The target is an HTH lysR-type domain-containing protein from Bacilli.

Target sequence: MSLSKLEYFVSVAELSSFTQAAKRHYISQTAISQQIASLEKELSIKLFDRTVNPIKLTEAGAVFYKDVQAMLSQYQNAIKKRSISIKIKIAS

Starting nanobody, numbered sequentially rather than by an antibody scheme: QVQLVESGGGLVQAGGSLRLSCAASGSISYILSTGWYRQAPGKQRELVAAIMLFSGTNYADSVKGRFTLSRDNAKNTVYLQMNSLKPEDTAVYYCNVLRGKEYWGQGTQVTVSS

Folding the sequences together gives this model.
């Protein structure tokens, strides 16, 4: 499991489009589709319903998406805390 | 909700430079992508440059080496430094943020005269 795979997953979910996510990441639609399929295999879960247009998350995909969103928020909070801590230390 | 404040557009002669900025504010616990798109008259909106959370910065081939995207993480602000501007860079430039959904700025006009 890589951070890039999670980033691709969140991009596809939020754009409801493999094509738009691929353009955003400057990779082919085939490449992003393969990365999502690899993630689904690692999790043994289907994350997207590809039978509808626009594509949408499955029930399991929606649960995983919320968990990934929470993880990304904590990651960015950790970076912000480190930056604030450095600034306070320098100013004192 | 995310609020976007754009600045830096204008009229410039070919070979000149402009710096666009886009500040994101509001309830922003994470931002997956911040970047710039542009749309010339009669053309489709196209990606110019985007910073992704983990996978770095992507540039359109037409702007590589001339445009530089940078981010101030503490201020959630993105800057697009546009050097060696050409008439074909003339377009409305839009800030775009991806966080739960897409957010778009109002756009700022960049006009490059020959």
């Amino acid at each position: 499991m890589s951070l890039s795979k999670l980033e691709y997953f969140v991009s596809v979910a939020e754009l409801s489009s493999f094509t738009q996510a691929a353009k955003r990441h400057y990779i082919s639609q085939t490449a992003i589709s393969q990365q999502i399929a690899s993630l689904e295999k690692e999790l043994s879960i289907k994350l997207f319903d590809r039978t509808v247009n626009p594509i949408k998350l499955t029930e399991a995909g929606a649960v995983f998406y919320k968990d990934v969103q929470a993880m990304l928020s904590q990651y960015q909070n950790a970076i912000k805390k480190r930056s604030i801590s450095i600034k306070i230390k320098i100013a004192s | 909700q995310v609020q976007l404040v754009e600045s830096g557009g204008g009229l410039v002669q070919a070979g000149g430079s402009l710096r666009l900025s886009c500040a994101a504010s509001g309830s922003i616990s994470y931002i997956l992508s911040t970047g710039w798109y542009r749309q010339a008259p009669g053309k489709q909106r196209e990606l110019v440059a985007a910073i992704m959370l983990f996978s770095g910065t992507n540039y359109a081939d037409s702007v590589k080496g001339r445009f530089t995207l940078s981010r101030d993480n503490a201020k959630n602000t993105v800057y697009l430094q546009m050097n060696s501007l050409k008439p074909e860079d003339t377009a409305v430039y839009y800030c775009n943020v991806l966080r739960g959904k897409e957010y778009w700025g109002q756009g700022t006009q960049v006009t490059v005269s020959s």

None of these binders has been made or assayed; all structures and effects on binding are computed predictions.

When S29H is introduced into CDR1, the predicted complex is about as tight as before. Serine only grazes the target's S73 and Q76, and the larger histidine does no more. The starting design remains the incumbent, the best so far.

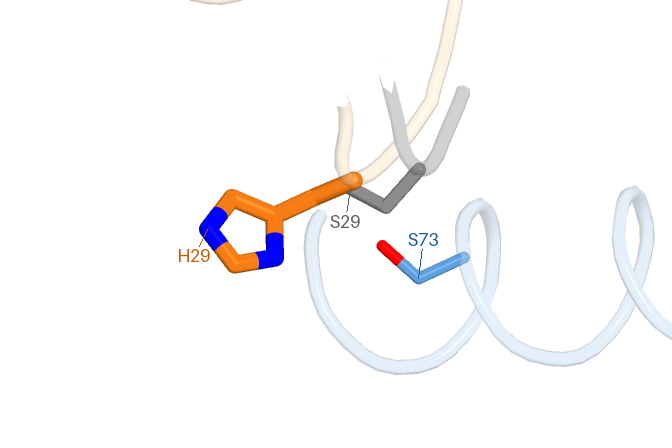
S29H near target S73, with the old side chain gray, the new one orange and target residues blue, as in all close-ups. The close-ups each come from a single predicted structure, whose polar contacts are dashed; a bond that most other predictions lack is treated as absent in the text.

If L98H/R99Q is tested, it should come out behind the incumbent. In CDR3, L98 rests against the target's E14 and L15, while R99 only brushes E14. The variant cannot be placed reliably on the target, so its contacts are unknown. A polar ring may suit L15 less well than leucine does, but the two mutations cannot be judged separately.

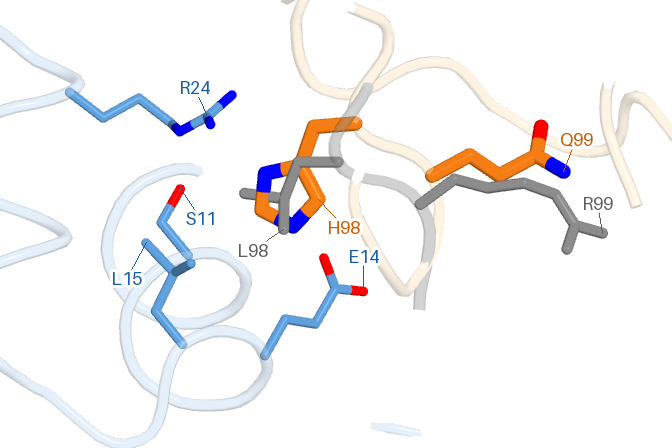
L98H/R99Q with target S11, E14, L15 and R24.

The computed verdict on M52Q/E102Q is strongly beneficial. In CDR2, M52 lies against the target's E7, R24 and H25; glutamine keeps the H25 contact and adds a hydrogen bond to the R24 backbone. In CDR3, Q102 still meets target L15 but gives up the glutamate's salt bridge to R24.

The binder regroups around that arginine: S33 and N96 gain backbone hydrogen bonds to it and L98 gains contact, while Y37 loses its packing there and N58 its hydrogen bond. L98 also leaves target E14. The new polar network may outweigh the salt bridge, though neither mutation can take sole credit. Both are carried forward.

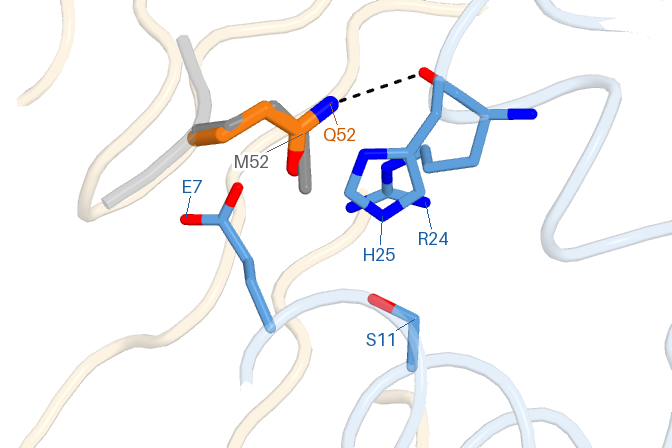
M52Q with target E7, S11, R24 and H25.

The predicted outcome of T57A/N58G is a gain in binding. CDR2 position 57 has no lasting contact with the target as either residue. Glycine at 58 gives up most of the asparagine's contact with target Y26, while framework A49 gains a backbone hydrogen bond to that tyrosine. Trimming the side chains may let Y26 settle against the framework. The pair joins the incumbent.

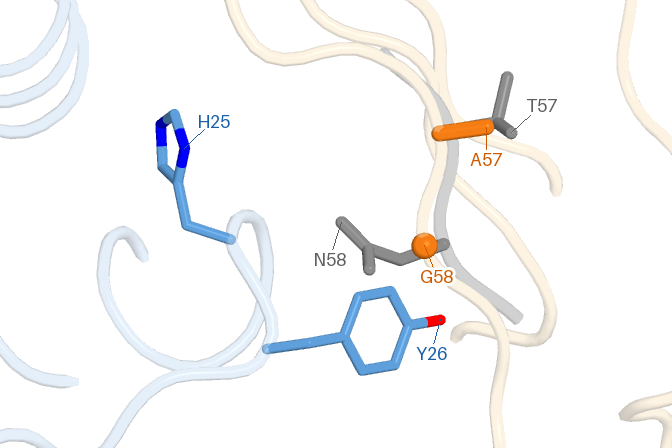
T57A/N58G with target H25 and Y26.

For the F54Y variant, the modelled strength of binding persists. F54, in CDR2, sits against the target's L3, E7, L72 and Y75. Tyrosine retains only L3 and the backbone hydrogen bond to E7, but the binder's L53 picks up L72, perhaps compensating. The added hydroxyl finds no partner, and F54 stays.

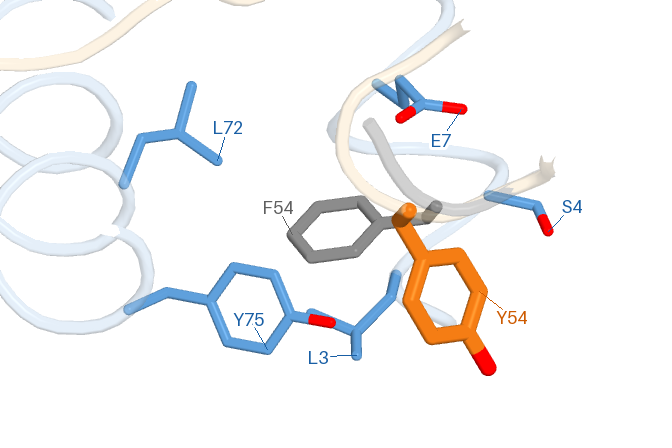
F54Y with target L3, S4, E7, L72 and Y75.

When Q52P/Q102E is introduced, the predicted complex is much weaker. Proline loses the glutamine's hydrogen bond to the target's R24 backbone and scarcely reaches E7 or H25. Nearby, the binder's S55 loses its hydrogen bonds to E7, suggesting that the rigid ring disturbs CDR2. Glutamate at 102 touches target L15 as glutamine does, without recovering the original salt bridge.

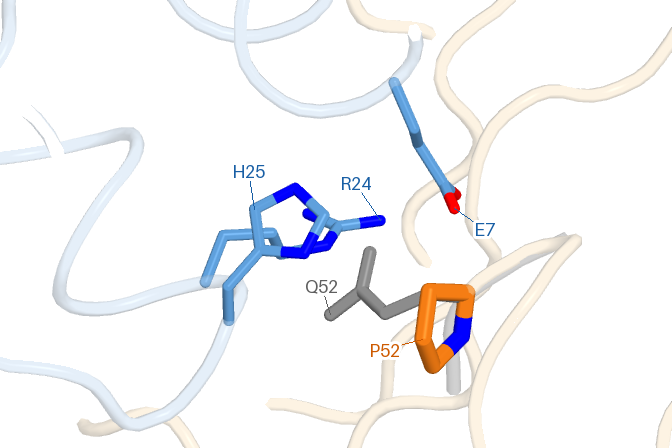
Q52P with target E7, R24 and H25.

If I31F/L32F is tested, it should fall behind the incumbent. In CDR1, F31 makes a backbone hydrogen bond to target Q76, which I31 only skims. L32 fits against the target's E7, V10 and S11, whereas F32 keeps V10 and turns to L72. The binder's Y30 loses its hydrogen bonds to E14 and Q69 and moves toward S73 and Q76, so the added bulk appears to displace a useful neighbour.

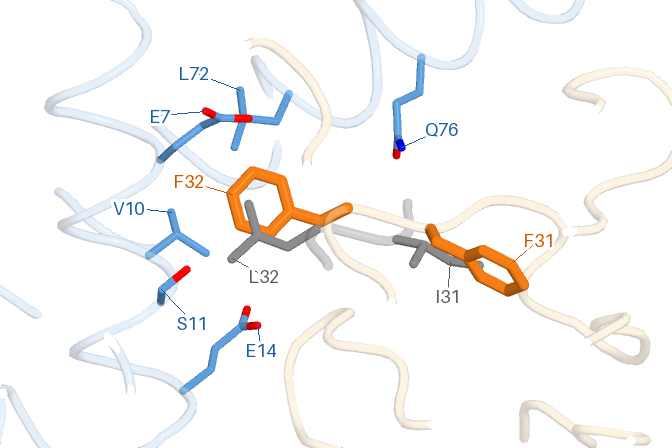
I31F/L32F with target E7, V10, S11, E14, L72 and Q76.

S29A/Y59E is predicted to be detrimental. Both positions are peripheral before and after: 29 in CDR1 beside the target's S73 and Q76, and 59 in CDR2 beside Y26. Elsewhere, framework A60 loses a backbone hydrogen bond to target Y26, and the binder's Q52 slips off E7. Any effect seems indirect, and the contacts do not reveal which mutation causes it.

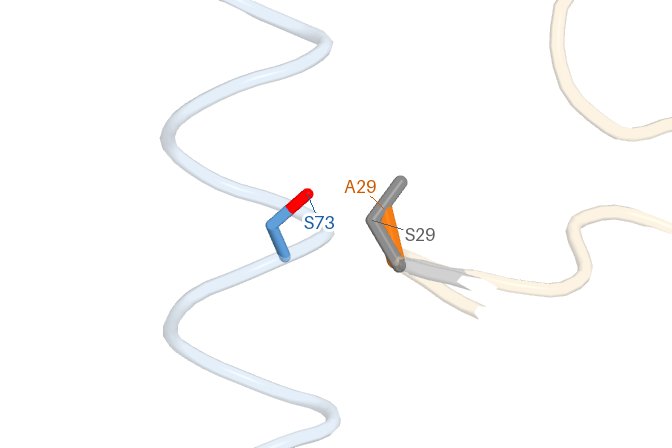
S29A near target S73.

The computed outcome of R99S is a gain in binding. Despite its complementary charge, arginine makes only glancing contact with target E14, whereas serine forms a backbone hydrogen bond to it. The binder's Y30 also closes on E14, L98 reaches S11, and G100 gains a backbone hydrogen bond to Y65. A small polar residue plausibly lets CDR3 sit closer. S99 is carried forward.

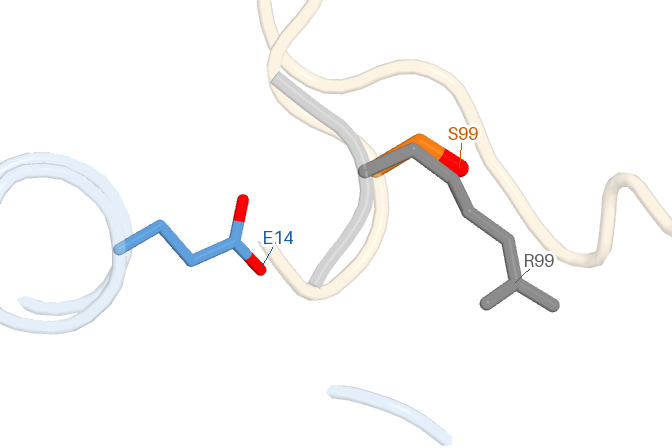
R99S with target E14.

For the L53F/S99V variant, the predicted strength of binding shrinks. Phenylalanine in CDR2 preserves the leucine's backbone hydrogen bond to target E7 and its contacts with Y75 and Q76, and adds I79. Valine, however, loses the bond that S99 makes to target E14, and the binder's Y30 no longer presses against that glutamate. These losses point toward the branched, nonpolar valine, although it is not tested alone.

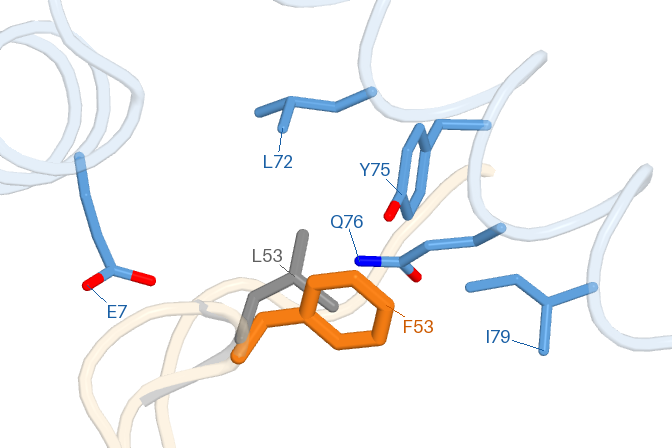
L53F with target E7, L72, Y75, Q76 and I79.

When G58S/Y59F is introduced, the modelled complex is essentially no different in strength. Serine makes fuller contact with target Y26 than glycine does, and position 59 stays marginal with or without its hydroxyl. More side-chain contact here brings no evident benefit, and the incumbent stands.

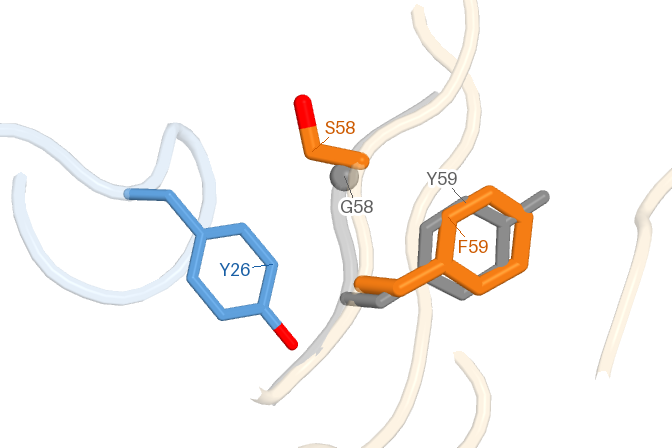
G58S/Y59F with target Y26.

If L53I/Q102E is tested, it should finish level with the incumbent. Isoleucine keeps the backbone hydrogen bond to target E7 and the contact with Y75, trading Q76 for E7 and L72. The binder's F54 gains target M71, while L98 loses S11. Position 102 meets target L15 whether charged or neutral. This tolerance of glutamate suggests that position 52 mattered more in the earlier pairs that changed both 52 and 102. Neither mutation is kept.

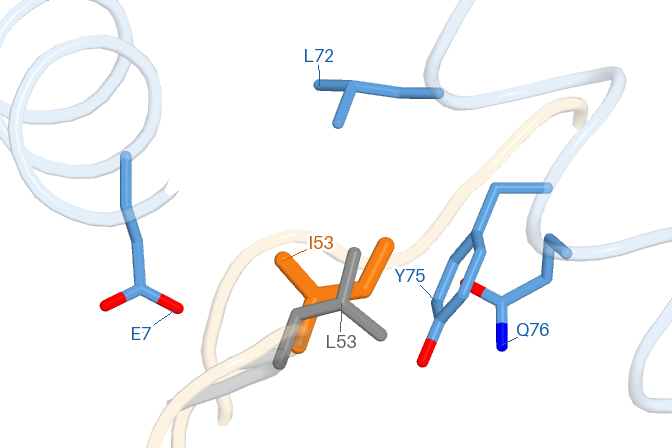
L53I with target E7, L72, Y75 and Q76.

The computed verdict on Q52P/G58N is detrimental. Asparagine restores contact with target Y26, but proline again forfeits the bond to the R24 backbone and most contact with E7 and H25. The binder's S55 once more lets go of E7, and Y30 loses its packing against E14. The same CDR2 losses with two different partner mutations implicate the proline.

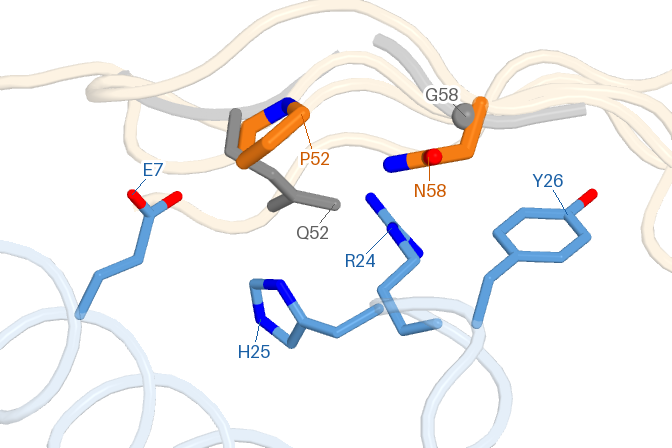
Q52P/G58N with target E7, R24, H25 and Y26.

The predicted outcome of S33A/G100V is a large loss of binding. S33, in CDR1, makes both side-chain and backbone hydrogen bonds with target R24; alanine makes neither. Valine in CDR3 keeps the glycine's backbone bond to target E14 but loses the one to Y65, perhaps because the loop has little room for a side chain. Framework V48 and A49 also lose their backbone bonds to target Y26, and the binder's Q52 leaves E7. Either mutation could contribute.

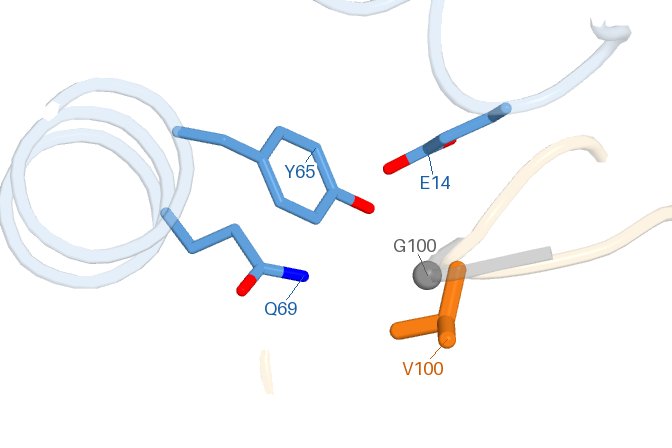
G100V with target E14, Y65 and Q69.

For the Q52S/Q102Y variant, the expected strength of binding declines. Serine hydrogen-bonds to target H25 but seems too short to maintain the glutamine's links to E7 and the R24 backbone. Tyrosine keeps target L15 and reaches R24, while the binder's L98 loses that arginine, possibly crowded out. Backbone bonds from binder S99 to E14 and from A60 to Y26 also disappear. A new salt bridge between binder D72 and target K87 does not make up the difference.

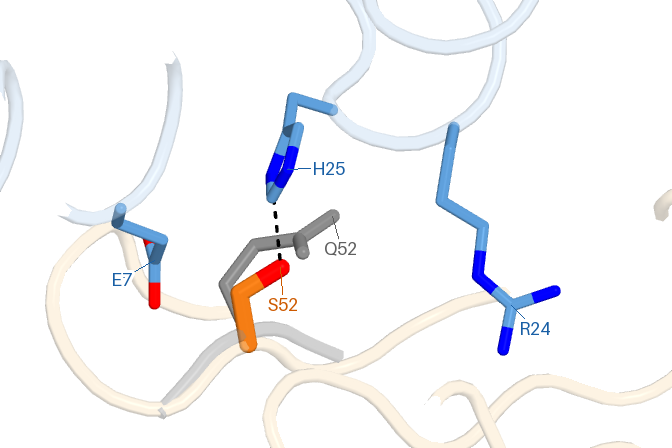
Q52S with target E7, R24 and H25.

When Y30R/I31L is introduced, the predicted complex is far weaker. Y30 hydrogen-bonds to the target's E14, Y65 and Q69 and lays its ring against E14, Q69 and L72. Arginine abandons all of these for S73, forming no salt bridge with E14. Position 31 keeps its backbone bond to target Q76, but the binder's L32 exchanges E7 and V10 for L72, and S29 loses a backbone bond to S73. Removal of the tyrosine is the likelier cause.

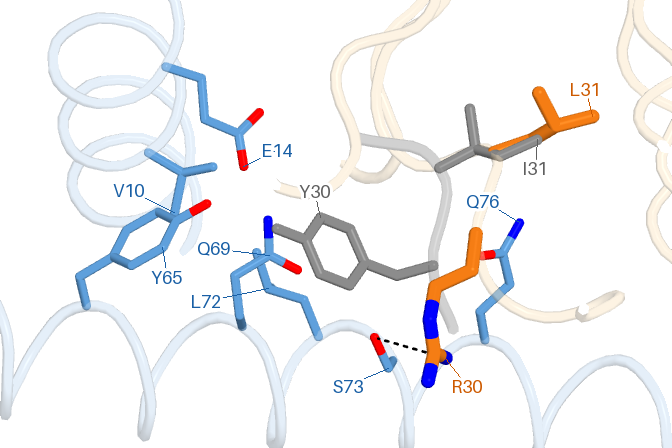
Y30R/I31L with target V10, E14, Y65, Q69, L72, S73 and Q76.

The best design overall carries M52Q/T57A/N58G/R99S/E102Q. It has a confidently modelled interface and is predicted to bind far better than the starting nanobody.

Final sequence: QVQLVESGGGLVQAGGSLRLSCAASGSISYILSTGWYRQAPGKQRELVAAIQLFSGAGYADSVKGRFTLSRDNAKNTVYLQMNSLKPEDTAVYYCNVLSGKQYWGQGTQVTVSS

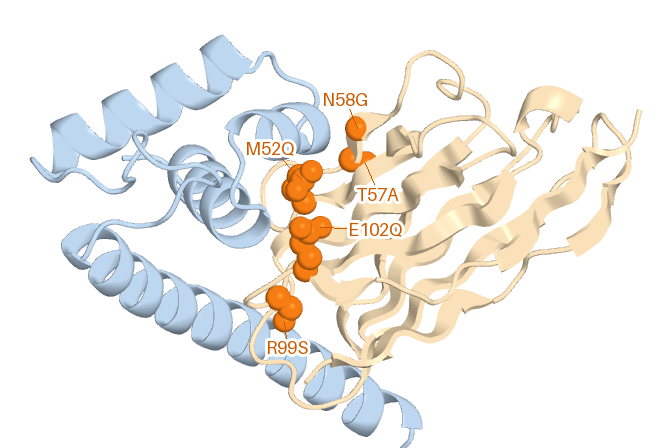
The final complex, with the target pale blue, the binder pale orange and side chains that differ from the start as orange spheres.

Against this target, the predictions favor neutral hydrogen-bonding groups around its charged residues. Target R24 is held by the binder's S33, Y37, N96 and Q52, the last offering an amide long enough to reach the target's backbone. Target E7 bonds with binder residues 53 to 55, including the S55 hydroxyl. Around target E14 and Y65, the preferred arrangement is tyrosine at binder position 30, a small polar residue at 99 and glycine at 100.

Nonpolar contact comes from the binder's L32 against target V10, L98 against L15, and an aliphatic residue at 53 with an aromatic one at 54, together covering L3, L72 and Y75. A small residue at binder position 58 appears to suit the approach of target Y26 to the framework backbone.

The predictions argue against proline at 52 and, less directly because the mutations come in pairs, against shortening Q52, replacing Y30, removing the S33 hydroxyl, or adding bulk at 32, 99, 100 or 102. Opposite charge alone offers no evident advantage: serine is predicted to serve better than arginine beside target E14, and the best design does without the original salt bridge to R24.